# Nanobody variants against an ArsR/SmtB family regulator

The target is a bacterial metalloregulator, a transcription factor of the ArsR/SmtB family.

Target sequence: MTRASALHAALADPTREQIVRLLIEGERSVGEIADKLPVSRPAVSKHLRLLESVELVSVRSEGTRNVYSVKPESIAVLRDELDKMWERALARFALVANNKSKPTTKRQK

Starting nanobody, numbered sequentially along the chain: QVQLVESGGGVVQPGRSLRLSCAASGFTEIFNLMGWYRQAPGKQRELVARIGSFGSTTNYADSVKGRFTISRDNSKNTMYLQMNSLKPEDTAVYYCAADDFSDVDTFYEHWGQGTQVTVSS

Predicted structure:
Amino acid sequence: MTRASALHAALADPTREQIVRLLIEGERSVGEIADKLPVSRPAVSKHLRLLESVELVSVRSEGTRNVYSVKPESIAVLRDELDKMWERALARFALVANNKSKPTTKRQK
Amino acid sequence: QVQLVESGGGVVQPGRSLRLSCAASGFTEIFNLMGWYRQAPGKQRELVARIGSFGSTTNYADSVKGRFTISRDNSKNTMYLQMNSLKPEDTAVYYCAADDFSDVDTFYEHWGQGTQVTVSS
Repeated sequence: MTRASALHAALADPTREQIVRLLIEGERSVGEIADKLPVSRPAVSKHLRLLESVELVSVRSEGTRNVYSVKPESIAVLRDELDKMWERALARFALVANNKSKPTTKRQK
Repeated sequence: QVQLVESGGGVVQPGRSLRLSCAASGFTEIFNLMGWYRQAPGKQRELVARIGSFGSTTNYADSVKGRFTISRDNSKNTMYLQMNSLKPEDTAVYYCAADDFSDVDTFYEHWGQGTQVTVSS
């Protein structure tokens, strides 16, 4: 399993997607995440350990609590994989367009 | 079935180093969370360090930061703990643990038998 595939598998779960969306907004403890989601603290903790295992999040100690944050490098892995898929699709779209008409598609990045 | 086997424990003087190894086998999933725990006599088992599947995400107990380094070599299915500047307070049985997320109610499903580390003058 590649790193990109592991990240995608981890994010396929709706609860883990919601956790990651919260963490994109800022670092949070287990309790802060559980306060915003309809899941128990133990369930949030287990999801966070899975996200840690695929290296999408990291954890640090702050006094008596653990604070989680998203790893920017792992977001970049996902972005780069999607960019590659997009470029391959654009190449095929341009080939099809040249057979019928010539639309122009540009990416801003 | 998952098997974890620790090695590298021993008796050393304060200030010296040891390297623990944990050989893993039987994982059906590529991603897992692995870690080292320790238990001193009369104390509860505590986290020492843990590491993600690809080796770049680590977490350390405050008492070992700057002295211990966790690493893994996935080509050998082996996790390591480099223990530098050892103190008598590090005396404990050290356990390898792994969470492969097969049981939602268990923090770590798999444990090794432990290896003794004794730091004494």

None of these binders has been made or tested, and all structures and binding effects are computed predictions.

## 1. G52K + F54N

In the binder's CDR2, G52 grazes target E52, S53 and E55, while F54 rests against target R3, A6, V54 and E55. Next to the starting design, which is the current lead, this variant is predicted to bind far worse. It has no reliable pose. Lysine may crowd a tight spot while asparagine gives up nonpolar surface.

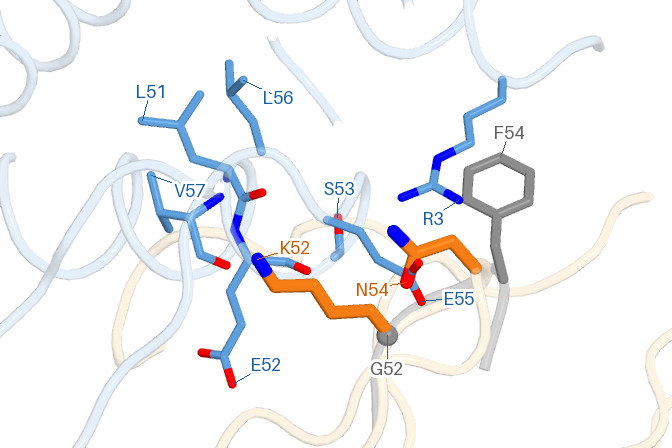
G52K + F54N overlaid on the earlier pose near target R3, E52, S53 and E55, with old side chains gray, new ones orange and target residues blue. These views use one predicted model apiece and draw its polar contacts as dashes; the discussion ignores those that don't recur across predictions.

## 2. F54V

Valine replaces the binder ring that lies against target R3, A6, V54 and E55. Modelled with the target, the variant seems a much weaker binder than the current lead. Its contacts are uncertain, but hydrophobicity alone appears insufficient: a short, branched side chain probably cannot span this patch.

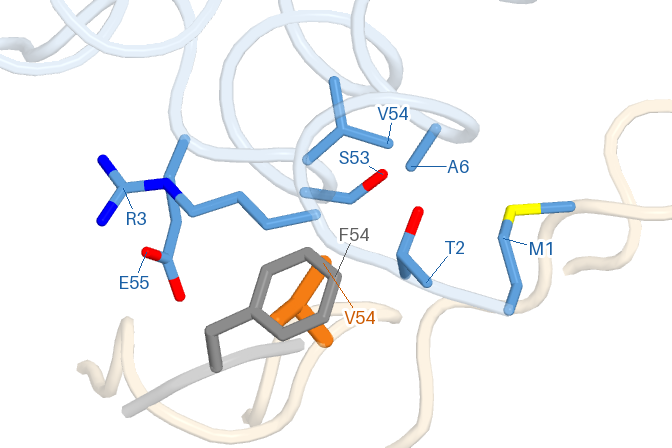
F54V beside target R3, A6, V54 and E55.

## 3. L33Y + F107D

Binder L33, in CDR1, sits against R49, E52 and S53 of a target helix, and F107, in CDR3, leans on the same arginine. The variant's predicted affinity sinks below that of the current lead. Aspartate could in principle pair with target R49, but no dependable pose shows this, and either edit could be responsible for the loss.

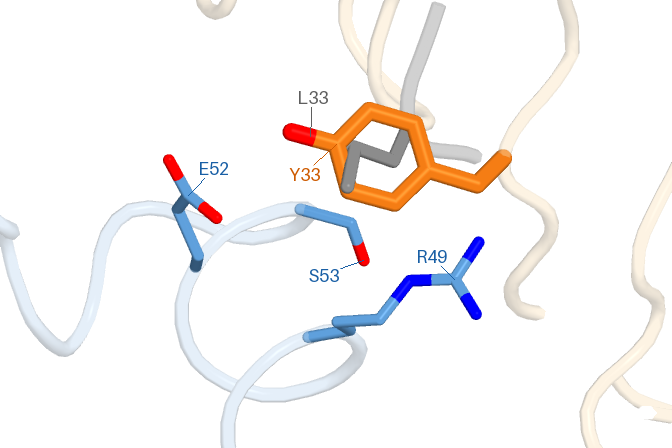
The L33Y edit near target R49, E52 and S53.

## 4. L33Y

Here only the binder leucine facing target R49, E52 and S53 changes. The computed binding outlook is negative relative to the current lead. Although the pose is unresolved, tyrosine may be too bulky to lie against the helix. This edit alone could account for the loss in variant 3.

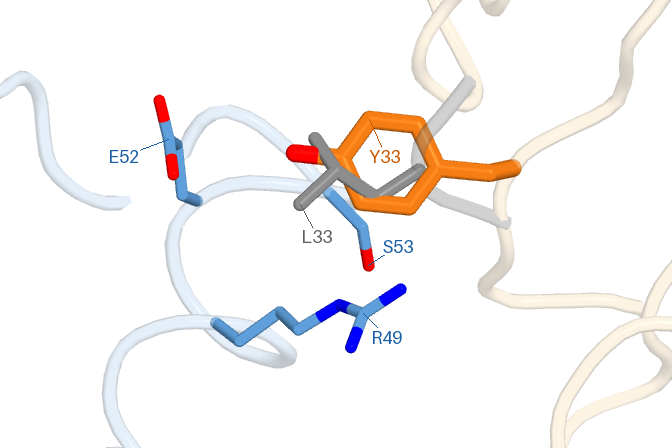
L33Y with target R49, E52 and S53.

## 5. N32R + R50N

Binder N32, in CDR1, brushes target S53, and R50, in CDR2, forms a salt bridge with target E52. In this variant, the modelled interaction is greatly weakened compared with the current lead. No clear pose emerges. Losing the charge pair is a plausible cause, though the large new arginine at position 32 may contribute.

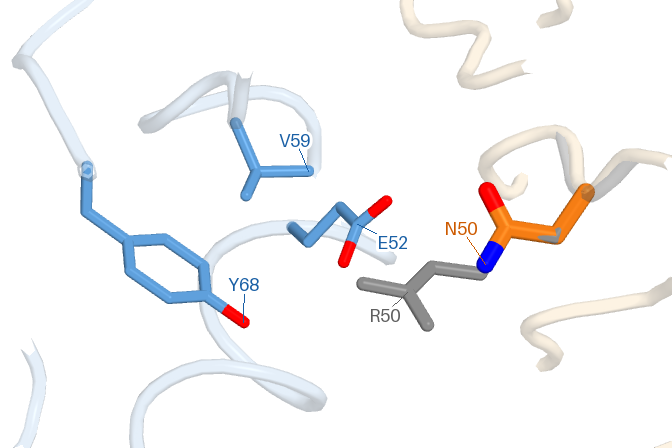
R50N placed on the earlier pose, near target E52, V59 and Y68.

## 6. S53N + E109D

Binder S53, in CDR2, hydrogen-bonds to the backbone of target S53 through both its backbone and its hydroxyl. Binder E109, in CDR3, has no lasting target contact. Next to the current lead, the variant is predicted to bind about equally well, and it is not carried forward.

Binder N53 keeps the bond between backbones but loses the side-chain bond, and D109 stays uninvolved. Elsewhere, binder F31 gains contact with target A10. The serine hydroxyl seems dispensable, or its loss is offset.

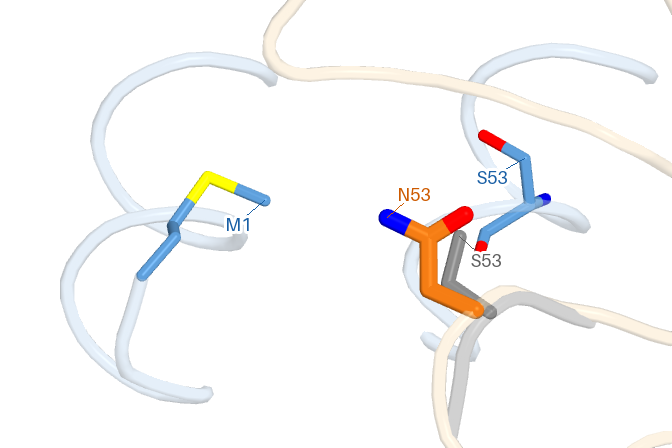
S53N beside target M1 and S53.

## 7. F54L + F101L

Binder F54 covers the patch around target A6 and V54, while F101, in CDR3, lies along target K46, R49, L50 and S53. In the modelled complex, this variant appears a much weaker binder than the current lead. Its placement is uncertain. Leucine may be a poor substitute for a broad, flat ring at either site or both.

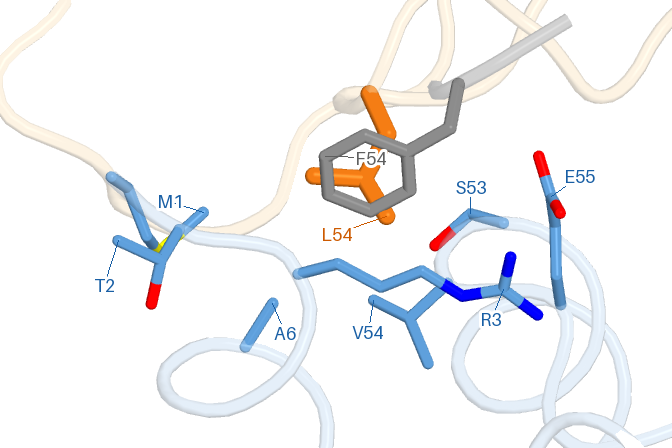
F54L among target R3, A6, V54 and E55.

## 8. R50D + F101L

Binder R50 pairs with target E52, and F101 rests on the helix around target R49 and L50. Predicted affinity falls far below that of the current lead. There is no trustworthy pose, but aspartate would put a negative charge near target E52, turning attraction into repulsion. The cost of F101L cannot be separated out.

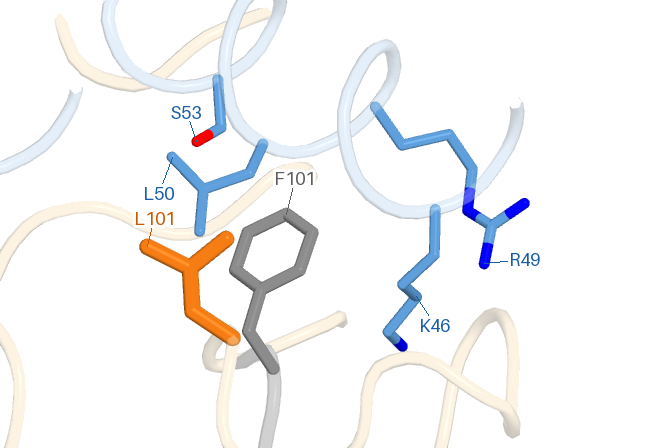
F101L superimposed on the earlier pose, with target K46, R49, L50 and S53.

## 9. F54N

This edit from variant 1 now stands alone, removing the binder ring that meets target R3, A6, V54 and E55. Against the current lead, the predicted binding outlook is strongly negative. New contacts cannot be assigned. Since polar asparagine and nonpolar valine both fare badly, the size and shape of phenylalanine probably matter.

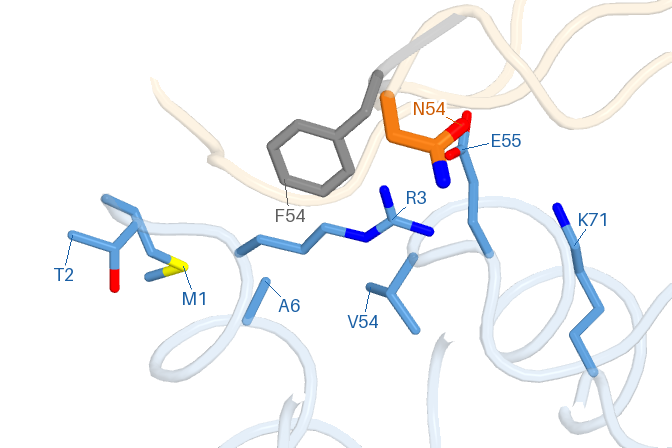
F54N set onto the earlier pose beside target R3, A6, V54 and E55.

## 10. F31Y + T57F

Binder F31, in CDR1, touches the nonpolar target residues M1, L50 and V54. Binder T57, in CDR2, sits against target E55 and S58 and hydrogen-bonds to E55 and K71. The computed interaction is much weaker than in the current lead, and the pose is unsettled. A hydroxyl may be unwelcome in the nonpolar patch, or a ring may crowd the polar site.

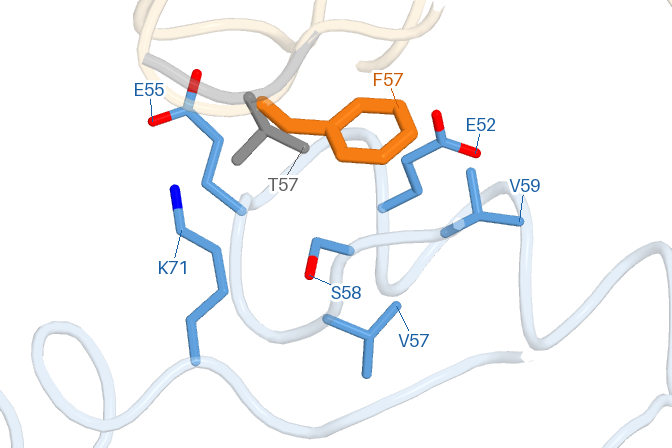
T57F overlaid on the earlier pose near target E55, S58 and K71.

## 11. R50G

Glycine removes the binder side chain that lies against target E52 and pairs with its charge. Next to the current lead, the variant is expected to bind far worse. It yields no reliable geometry, but this lone edit points to the arginine's importance, probably through its salt bridge. Added backbone flexibility could also hurt.

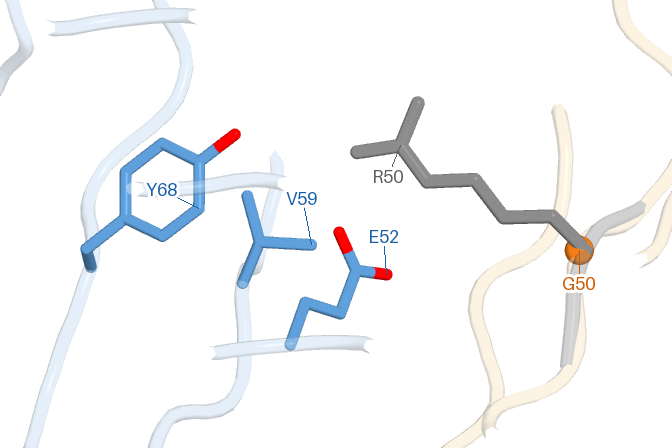
R50G on the earlier pose, with target E52, V59 and Y68.

## 12. L33Y + D99E

Binder L33 contacts target R49, E52 and S53, while D99, in CDR3, forms salt bridges with target K46 and R49. Modelled with the target, the variant looks a much weaker binder than the current lead. Its contacts are unresolved. The drop exceeds that of L33Y alone, suggesting that a longer acid fits poorly here, at least alongside the tyrosine.

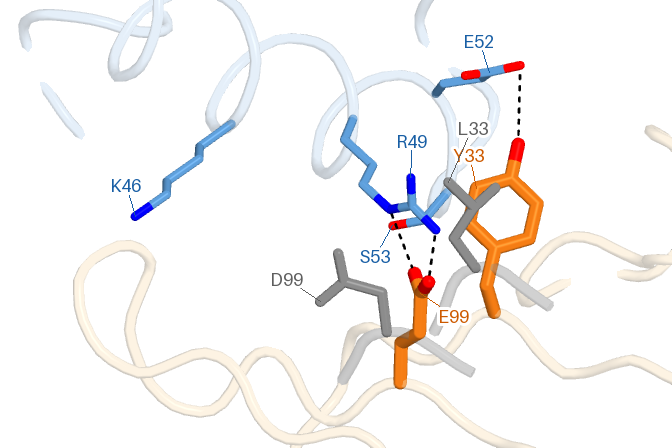
L33Y + D99E near target K46, R49, E52 and S53.

## 13. T57S + F101Y

Binder T57 meets target E55, S58 and K71, and F101 lies along target K46, R49, L50 and S53. Predicted affinity stays roughly level with the current lead, which remains in place.

Binder S57 keeps the backbone bond to target E55 and now hydrogen-bonds to the backbone of target V57 instead of to K71. Y101 retains packing with target L50 and S53, while binder F107 loses its contact with target R49. The pair may be tolerated because one residue stays small and polar and the other aromatic.

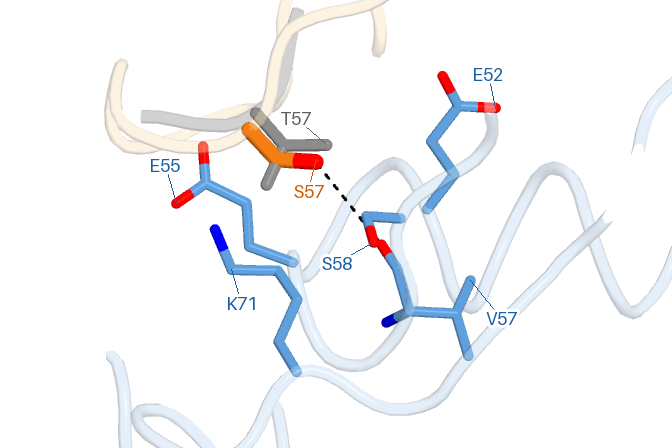
T57S among target E55, V57, S58 and K71.

## 14. G52Y + T57W

Binder G52 skims target E52, S53 and E55, and T57 nestles by target E55, S58 and K71. The computed binding outlook is strongly negative beside the current lead. No convincing pose is found. Large rings could hold CDR2 too far away for its backbone to bond with target E55.

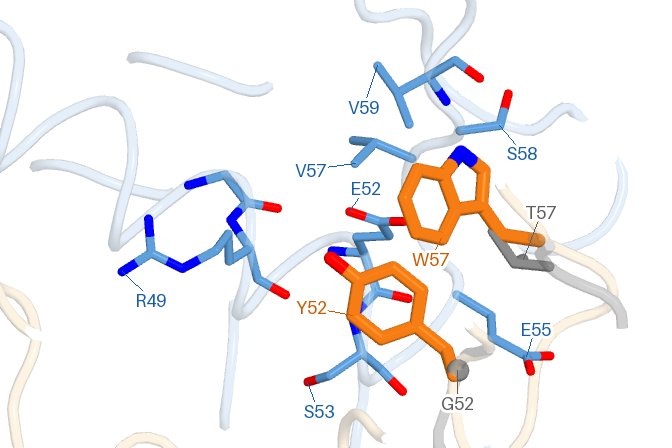
G52Y + T57W placed on the earlier pose near target E52, S53, E55 and S58.

## 15. I30V + G52A

Binder I30, in CDR1, rests on target M1, while G52 lies just within reach of target E52, S53 and E55. The predicted interaction is greatly weakened relative to the current lead, with no dependable structure to explain why. Even a methyl group at position 52 may crowd the interface or distort the loop, though I30V could share the blame.

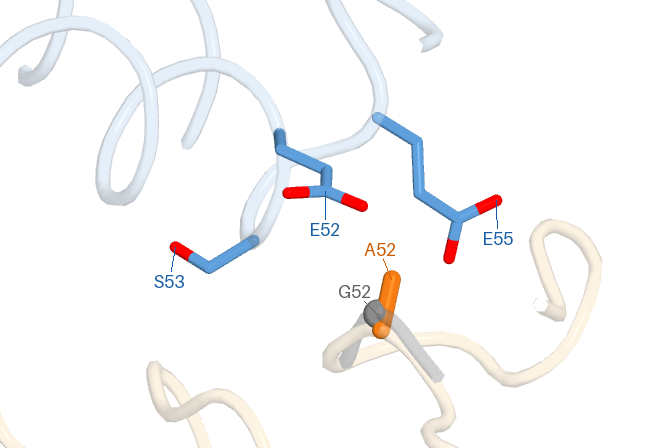
G52A beside target E52, S53 and E55.

## 16. V104L + F107E

In the binder's CDR3, V104 grazes target K46 and F107 leans on target R49. Next to the current lead, this variant is predicted to bind better, and both edits are carried forward.

Binder E107 forms a salt bridge with target R49 and lies against K46, while L104 lightly contacts target A9, R16 and L50. Glutamate plausibly suits this basic patch, although neither edit is isolated. Aspartate at 107 brings no evident rescue in variant 3, perhaps because it is shorter or because L33Y masks its effect.

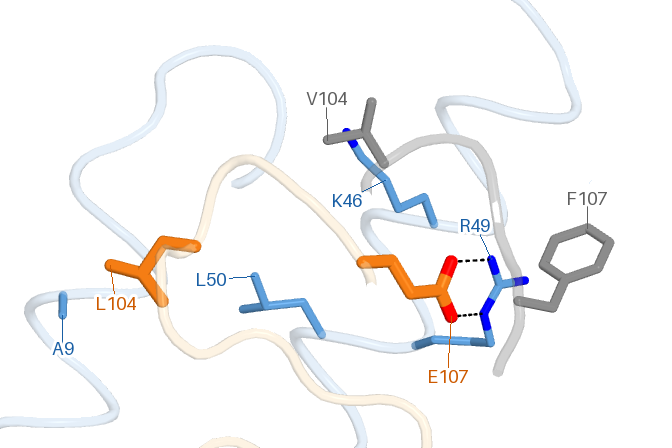
V104L + F107E near target A9, K46, R49 and L50, with the old binder overlaid on the new pose.

## 17. D99Q

In the current lead, binder D99 forms a salt bridge with target R49. Modelled in the complex, the D99Q variant seems a stronger binder, and it becomes the current lead.

Q99 only brushes target R49, so the contacts do not explain the gain. Possibly, with binder E107 already pairing with that arginine, a neutral residue eases repulsion within the acidic CDR3.

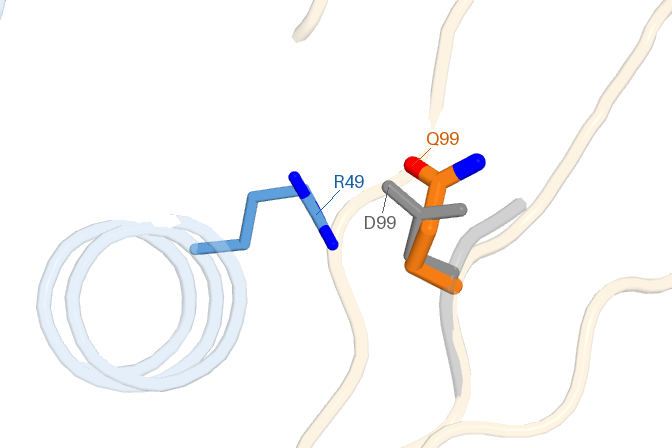
D99Q beside target R49.

## 18. E29S + Y108T

Binder E29, in CDR1, makes glancing contact with target M1, and Y108, in CDR3, has no persistent target partner. Predicted affinity rises above that of the current lead, so both edits are kept.

Neither new residue steadily touches the target, and binder S56 loses its backbone hydrogen bond to target K71. The contacts leave the improvement unexplained, though an indirect effect on loop shape or charge is possible.

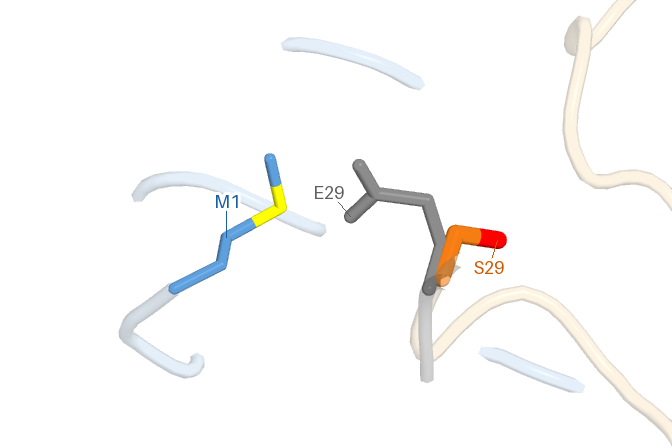
E29S near target M1.

## 19. F101M

In the current lead, binder F101 sits against target R49, L50 and S53. The predicted binding outlook for F101M is strongly negative, and the edit is dropped.

Methionine touches the same residues, so the difference may lie in how well it fits them. A rigid, flat ring probably covers the helix better than a flexible chain, consistent with the tolerance of tyrosine in variant 13.

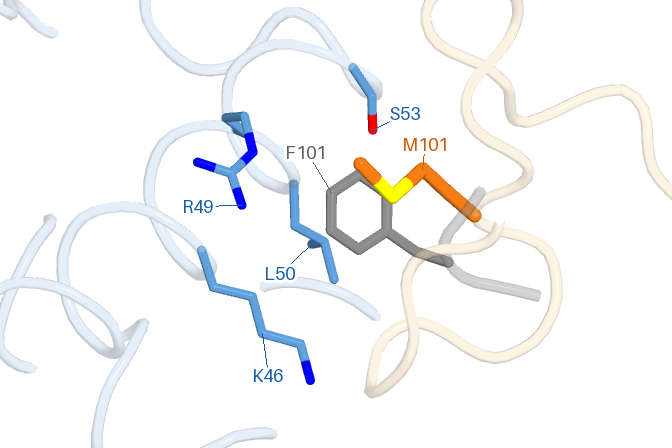
F101M with target K46, R49, L50 and S53.

## The resulting design and the target's preferences

The best design overall is variant 18, which carries E29S + D99Q + V104L + F107E + Y108T. It is predicted to bind far better than the starting nanobody, with moderate confidence in the modelled interface.

Final sequence: QVQLVESGGGVVQPGRSLRLSCAASGFTSIFNLMGWYRQAPGKQRELVARIGSFGSTTNYADSVKGRFTISRDNSKNTMYLQMNSLKPEDTAVYYCAAQDFSDLDTETEHWGQGTQVTVSS

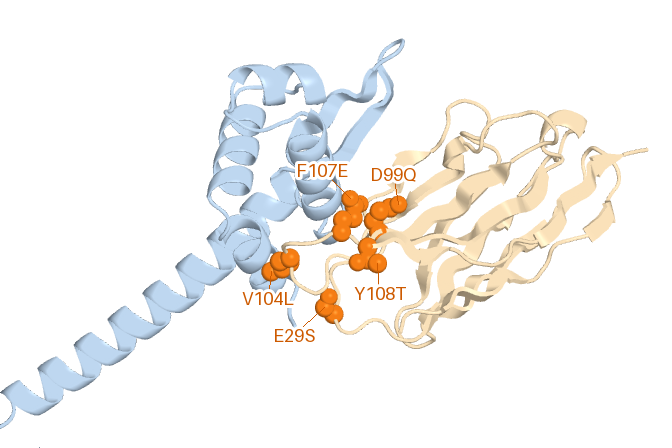
The whole final complex, with the target pale blue, the binder pale orange and the side chains that differ from the start as orange spheres.

The predictions favor a binder whose CDR2 fits closely against the target. Binder R50 supplies a long, positive side chain for target E52 and, in the final model, hydrogen-bonds to target Y68. Binder F54 spreads a ring over target R3, A6 and V54, while the backbone of binder residues 54 to 57 bonds to target E55. Glycine at binder position 52 and a small polar residue at 57 appear to suit this close approach, though that evidence comes from paired edits.

In the other loops, the models favor leucine over tyrosine at binder position 33 and an aromatic ring at 101, both against the helix bearing target R49 and S53. Binder I30 and F31 add nonpolar contact near the target's N-terminus. Leucine at 104 and glutamate at 107 are favored together, the first reaching target A9 and the second the basic K46 and R49. With that pair present, neutral glutamine is preferred to aspartate at 99.

The predictions argue against removing the binder's R50, trading F54 or F101 for a nonaromatic residue, or adding bulk at positions 33, 52 and 57.